Tuning a helical minibinder against a bacterial glycosyltransferase

The starting design is a 63-residue minibinder that lays two helices against a glycosyltransferase from a Bacillota bacterium. Every structure here is a model, and every verdict on binding comes from a calculation on the predicted interface, with nothing measured.

Target sequence: MKFSLLVPRKADHGIRDHHWSLVKKRYQKLMPKVEICTGYDNSKLFCRSKAVNRAAKKATGNILIIVDADVIFEPELLEKIAAVIDLHPWIIPYKNGIFLTKEATNRFIKKGLPAKVKIKGEDIERSYLGKGQLINVMKRECFEAVQGLDERFNGWGLEDFAFRVSLDTICGKHFNMDQNVYHLWHPRAKRNHINASKNKNLYLRYLEAEDDVIKMNKLISERIK

Starting design: MKKEILNKLIRKLDDLFRGFEDAIEESESSGIASAGIDFDEEEIFDLFEKQLDEIIDEYDKER

Backbone model:
Amino acid sequence: MKFSLLVPRKADHGIRDHHWSLVKKRYQKLMPKVEICTGYDNSKLFCRSKAVNRAAKKATGNILIIVDADVIFEPELLEKIAAVIDLHPWIIPYKNGIFLTKEATNRFIKKGLPAKVKIKGEDIERSYLGKGQLINVMKRECFEAVQGLDERFNGWGLEDFAFRVSLDTICGKHFNMDQNVYHLWHPRAKRNHINASKNKNLYLRYLEAEDDVIKMNKLISERIK
Amino acid sequence: MKKEILNKLIRKLDDLFRGFEDAIEESESSGIASAGIDFDEEEIFDLFEKQLDEIIDEYDKER
Repeated sequence: MKFSLLVPRKADHGIRDHHWSLVKKRYQKLMPKVEICTGYDNSKLFCRSKAVNRAAKKATGNILIIVDADVIFEPELLEKIAAVIDLHPWIIPYKNGIFLTKEATNRFIKKGLPAKVKIKGEDIERSYLGKGQLINVMKRECFEAVQGLDERFNGWGLEDFAFRVSLDTICGKHFNMDQNVYHLWHPRAKRNHINASKNKNLYLRYLEAEDDVIKMNKLISERIK
Repeated sequence: MKKEILNKLIRKLDDLFRGFEDAIEESESSGIASAGIDFDEEEIFDLFEKQLDEIIDEYDKER
């Protein structure tokens, strides 16, 4: 069982690049057996799907972990994933994605991003239930069966939810684990919304194909890769 | 039943996306926050992402 992290990136030559250098060192220190595969999309309109798919081309592991560059988790999560990955089609390895405040992020960085993440209520800027954002785990065969992420989701989002729907339909229903994962704070860059409606309409096509293997395979094959 | 739930989601997403597009267009055209409310694009995006996640959560619970 060999894990590969697929880490989508856009270089910002600023705080997010700095945070990734620290998170990468944290992986190397705490999880040294994990292969780290970065995938870049540095185009004006960041395509997370392209970045993930590029990282996947570099990966040699049989278990893929798609994880955003500014997400951290306690190392015990890998052992828990290893215990259940053969029992489920794929995994969303958390219940709550906790977005840290600027102050909490800076405190954790000062402490060297320790293995144990101890937070209080005031350290939480916001949190979301695990729906396929932030981090996903699947066998390589599952990733390949859905042909990775749909690169037609260009900028802005919804590619992760469409990916979840494709995996649930083709590979089977995911398992949500009960842990927390943590997202480091960063200042927001100006976002481009030009494809928001296009992405919404494409996502709705995935919802229409949900639980219909024939329709979902037809939609996936449409990408022509 | 599944069709009904999906149609409800579609209507909520359409309303959310229309509101978002209107807010962004208003922000870009004014150059200054309108009507005594001071919004920038990042605040508009944050509110939109929060509302989107809430709508998807509701759909996930109902299906």

The binder's first helix follows a helical stretch of the target, setting Leu6, Leu9, Ile10 and Leu13 against target Leu207, Leu204 and Tyr203. Binder Phe17, Phe45 and Phe48 gather around Trp156 in a target loop. The second helix also offers acidic side chains to target Arg188, Arg191 and Arg164. Swaps always refer to the binder, and each mutant is compared with the current lead, initially this design.

1. With F20L and E43K, computed binding goes down sharply. Binder Phe20 rests against target His193 in the lead, while Glu43 has no steady partner. The mutant cannot be placed reliably, so its contacts are unknown. A lost aromatic ring or a reversed charge could each be responsible.

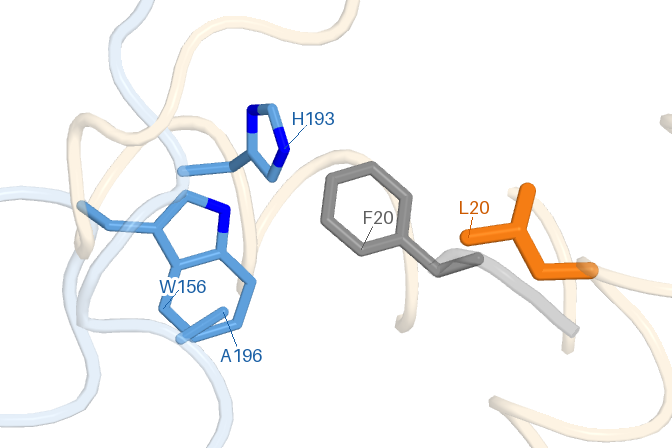
F20L overlaid on the lead's pose near target Trp156, His193 and Ala196, with the old side chain gray, the new one orange and target residues blue. These views use one predicted model apiece and draw its polar contacts as dashes; some don't hold up in repeat predictions, and the text doesn't count them.

2. F17K with F48M makes a far poorer predicted binder, with no dependable pose. Binder Phe17 normally sits among target Trp156, Ala196 and Lys200, and Phe48 also meets Trp156. Removing both rings and bringing a positive charge near Lys200 plausibly spoils this greasy patch, though the swaps are not separated.

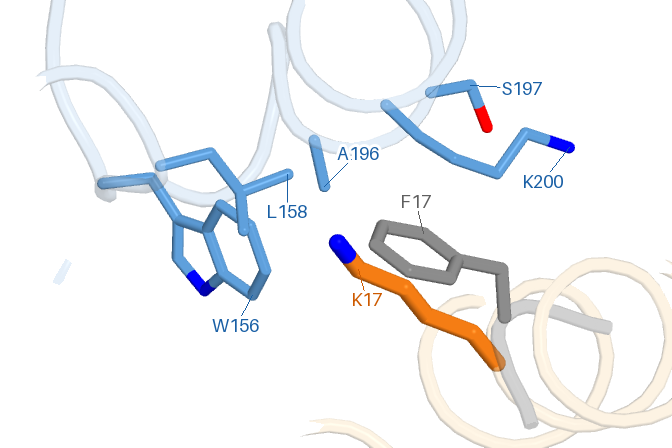
F17K overlaid on the lead's pose, with target Trp156, Leu158, Ala196 and Lys200.

3. The modelled interaction gets much weaker with K3E and E42Y. Binder Lys3 makes no lasting target contact, but Glu42 lies against target Arg188. A bulky, neutral tyrosine may suit that basic loop less well than a carboxylate, but the mutant's placement is too uncertain to check.

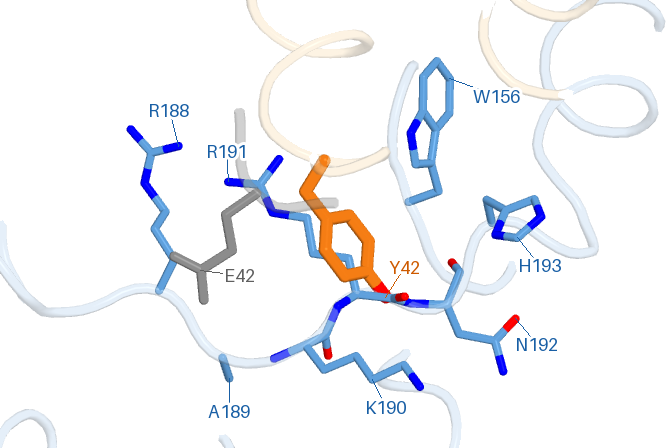
E42Y overlaid on the lead's pose beside the target loop from Arg188 to His193.

4. L6A and E49D together send computed binding far down. Both shorten a contacting side chain: binder Leu6 leans on target Leu207, and Glu49 forms a salt bridge with target Arg191. Lost reach is a reasonable guess at either site, although no trustworthy pose emerges.

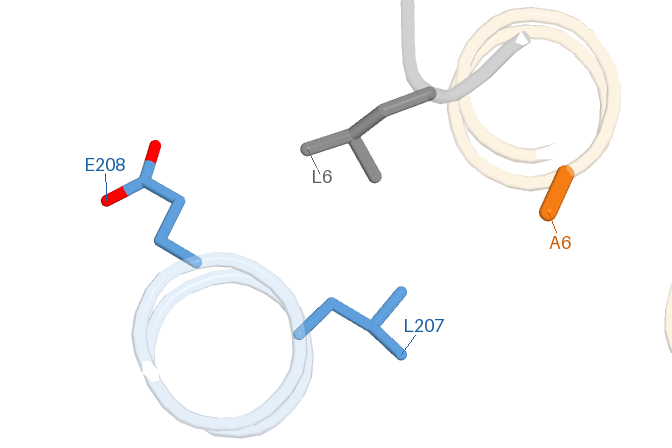
L6A overlaid on the lead's pose, facing target Leu207 and Glu208.

5. The I24Y, F45Q mutant is a much poorer predicted binder and has no settled position. In the lead, binder Ile24 touches target His193, and Phe45 lies among target Trp156, Arg191 and His193. Glutamine gives up a broad nonpolar face, while tyrosine may crowd the histidine; either could matter.

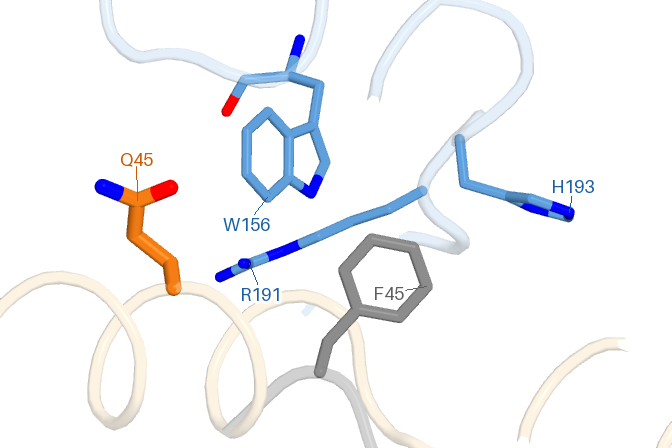
F45Q overlaid on the lead's pose among target Trp156, Arg191 and His193.

6. R63K alone makes the modelled interaction far weaker. The binder's terminal Arg63 pairs with target Glu210, close to the like charges of target Arg164 and Lys173. Lysine keeps the charge, yet the model loses any clear placement. The contacts do not explain so large an effect.

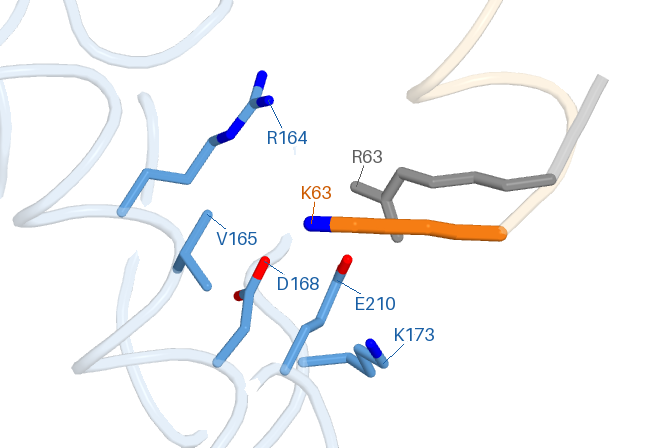
R63K overlaid on the lead's pose near target Arg164, Asp168, Lys173 and Glu210.

7. I24L gives a better predicted binder and becomes the current lead. Leucine meets target His193 just as isoleucine does. Elsewhere, new salt bridges join binder Asp46 to target Arg191 and binder Glu49 to target Arg188. Leucine generally suits helices better, and a small adjustment in how the binder sits may account for the gain.

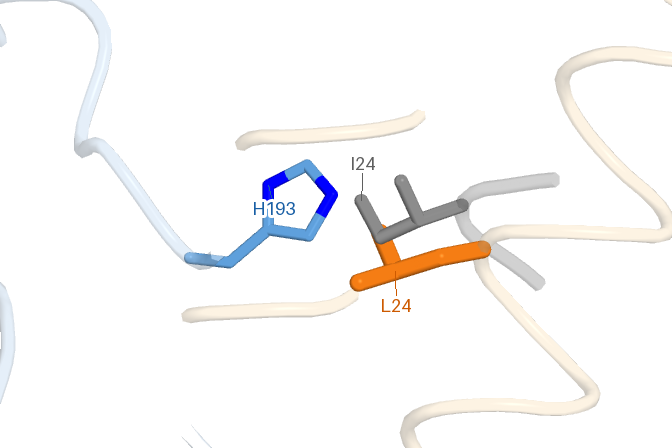
I24L beside target His193.

8. Computed binding goes up with F45W and D53N, and both are carried forward. Binder Trp45 keeps the phenylalanine's partners, target Trp156, Arg191 and His193, while offering a larger ring. Binder Asn53 stays against target Tyr128 and trades a salt bridge to target Lys131 for a hydrogen bond and close contact. Binder Glu42 gains a salt bridge to Arg188 and Leu52 reaches Trp156, although Asp46 lets go of Arg191. Fuller packing may help, but neither swap can be credited alone.

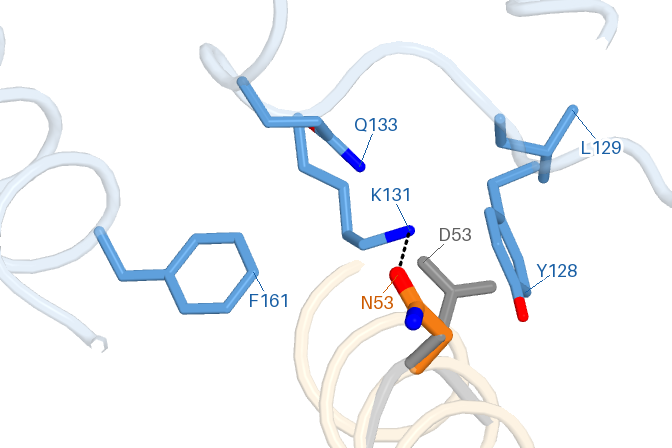
D53N with target Tyr128, Lys131 and Gln133.

9. Combining L9I and F48G yields a far poorer predicted binder that cannot be positioned with confidence. Binder Leu9 contacts target Leu207 in the lead, and Phe48 contacts target Trp156. Glycine removes the ring and tends to loosen a helix, making it the likelier culprit, though isoleucine's different branching could contribute.

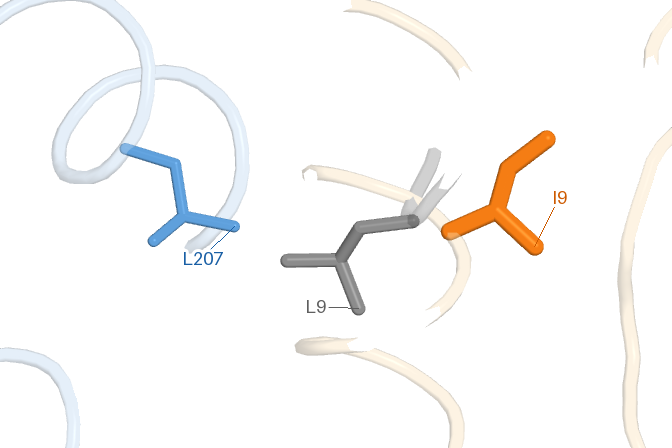
L9I overlaid on the lead's pose against target Leu207.

10. With D14N and F39E, the modelled interaction gets stronger, and this mutant takes over as the current lead. Binder Asn14 hydrogen-bonds to target Lys200 in place of the aspartate's salt bridge. Position 39 has no steady target contact before or after, while binder Asn53 gains a hydrogen bond to target Gln133. A neutral amide appears adequate beside Lys200, but the improvement could come from either swap.

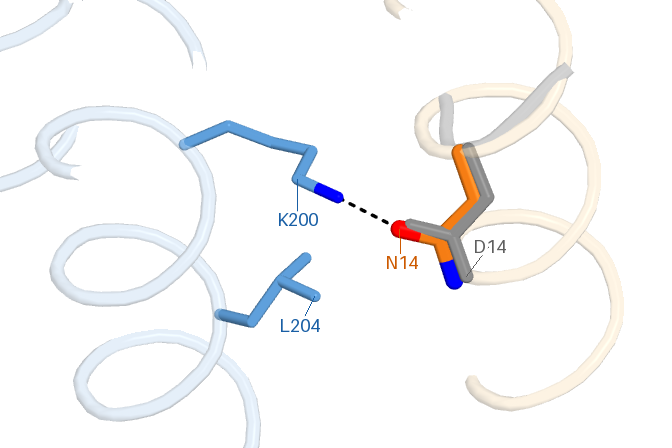
D14N near target Lys200 and Leu204.

11. D40A leaves computed binding about where it was, so the lead stays. Neither aspartate nor alanine here engages the target steadily, which probably explains the indifference. A distant salt bridge between binder Arg63 and target Asp168 disappears at no evident cost.

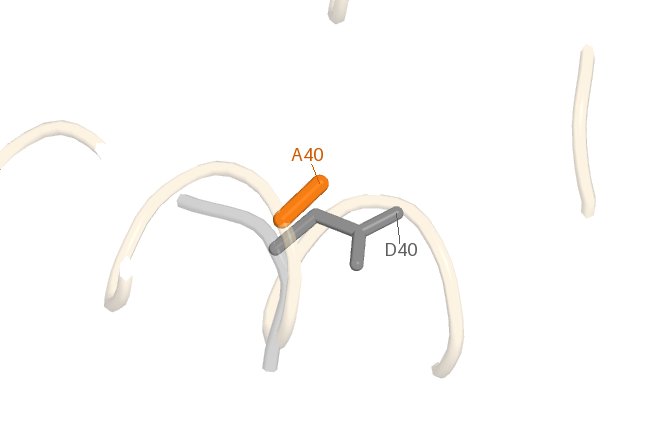
D40A, with no target residue close enough to draw.

12. The I56T mutant is about as good a predicted binder as the lead and is not adopted. Threonine, also branched but smaller and more polar, still touches target Lys131. Binder Leu52 loses contact with target Leu158, and Asn53 no longer nestles against Lys131, so this region seems to tolerate some loosening.

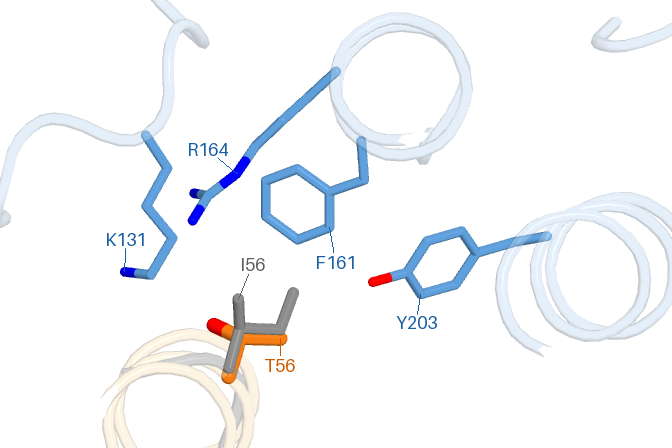
I56T among target Lys131, Phe161, Arg164 and Tyr203.

13. K3E together with R63K sends computed binding up, and both enter the current lead. Position 3 still has no steady partner. Binder Lys63 keeps the salt bridge to target Glu210 and remains near Arg164, but loses both the bridge to Asp168 and the unfavorable closeness to Lys173. Farther away, binder Ile37 forms a backbone-to-backbone hydrogen bond with target Arg188, which also gains contact with Trp45 and a salt bridge from Glu49. Asn53 loses its packing against Lys131. Both swaps appeared earlier in much poorer predicted binders, R63K by itself, so their effects seem to depend on the surrounding sequence.

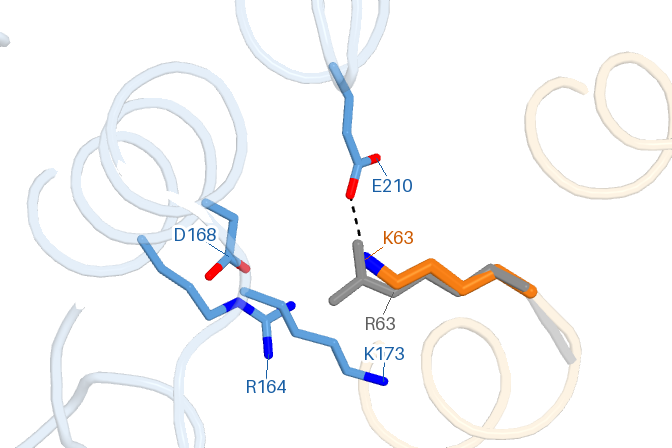
R63K with target Arg164, Asp168, Lys173 and Glu210.

14. Reversing an earlier swap with L24I leaves the modelled interaction essentially unchanged, and leucine is retained. Isoleucine still meets target His193, though binder Ile37 loses its backbone hydrogen bond to target Arg188. Leucine's earlier advantage does not show in this background.

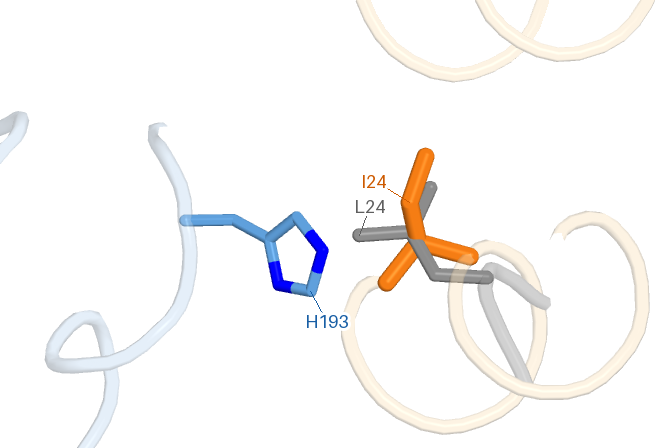
L24I next to target His193.

15. Computed binding goes down steeply with F20L and D40A, and no reliable pose remains. Binder Phe20 only grazes target His193 in the lead, and Asp40 has no steady partner. D40A alone was neutral in an earlier lead, and both mutants containing F20L fare badly, so suspicion falls on the lost ring. It may support the binder's own fold, since its slight target contact explains little.

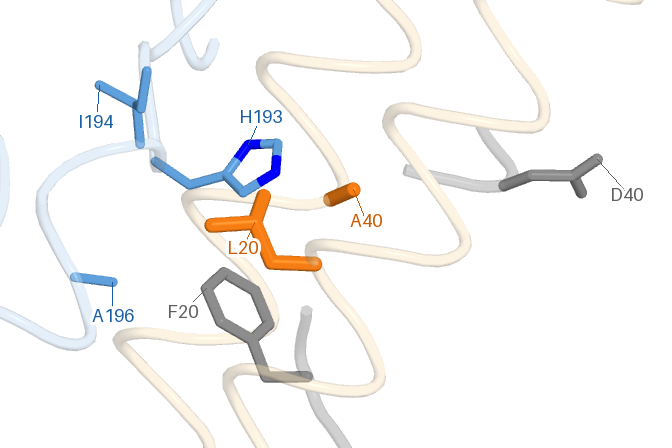
The F20L, D40A mutant overlaid on the lead's pose, with target His193, Ile194 and Ala196.

16. L47K makes neither a better nor a poorer predicted binder, and the lead is kept. Neither side chain holds a target contact. Binder Tyr59 settles against target Glu210, while Ile37 loses its backbone hydrogen bond and Glu42 its salt bridge to target Arg188, with no clear net effect.

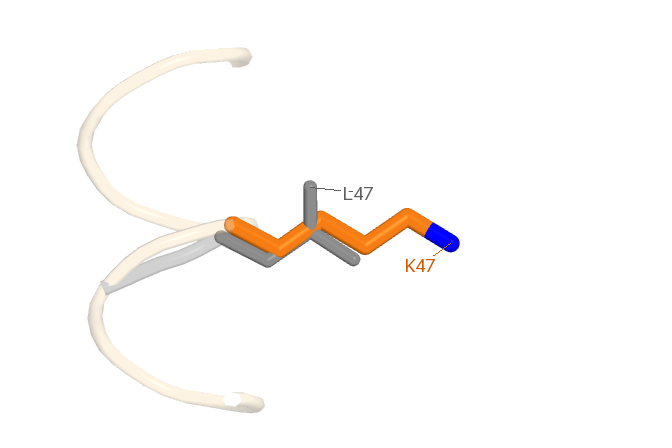
L47K, with no target residue near enough to show.

The best design overall is mutant 13, carrying K3E, D14N, I24L, F39E, F45W, D53N and R63K. It is a far better predicted binder than the start, and its interface is modelled with confidence.

Final design: MKEEILNKLIRKLNDLFRGFEDALEESESSGIASAGIDEDEEEIWDLFEKQLNEIIDEYDKEK

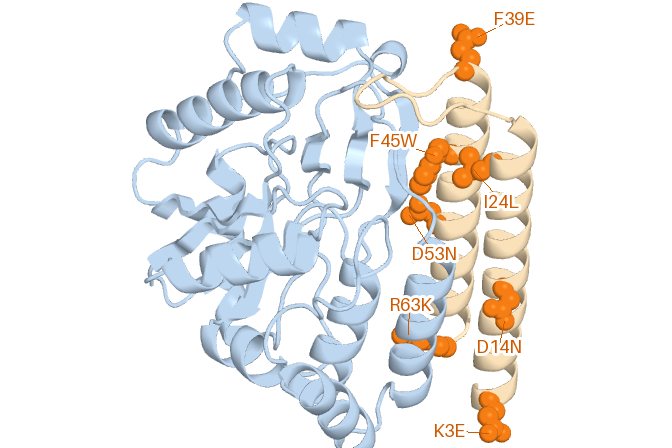
The final complex, with the target pale blue, the binder pale orange and side chains that differ from the start as orange spheres.

The predictions favor an aromatic cluster around target Trp156, supplied by binder Phe17, Trp45 and Phe48 with Leu52 alongside. Binder Leu6, Leu9, Ile10 and Leu13 provide an aliphatic face for target Tyr203, Leu204 and Leu207, and either leucine or isoleucine at position 24 serves against target His193.

Around this center, the favored design offers acids to the target's basic residues: binder Glu42, Asp46 and Glu49 to Arg188, Glu41 to Lys190, Asp57 to Lys131 and Asp60 to Arg164. Neutral asparagines at binder positions 14 and 53 suffice for hydrogen bonds to target Lys200 and Lys131. At the ends, binder Lys2 and Lys63 pair with target Asp211 and Glu210.

The models argue against removing the rings at binder positions 17, 20, 45 and 48, shortening Leu6 or Glu49, or putting tyrosine at 24 or 42, although all these warnings come from paired swaps. Positions 40, 47 and 56 look more forgiving, while even a conservative swap at 63 needs judging in its own sequence context.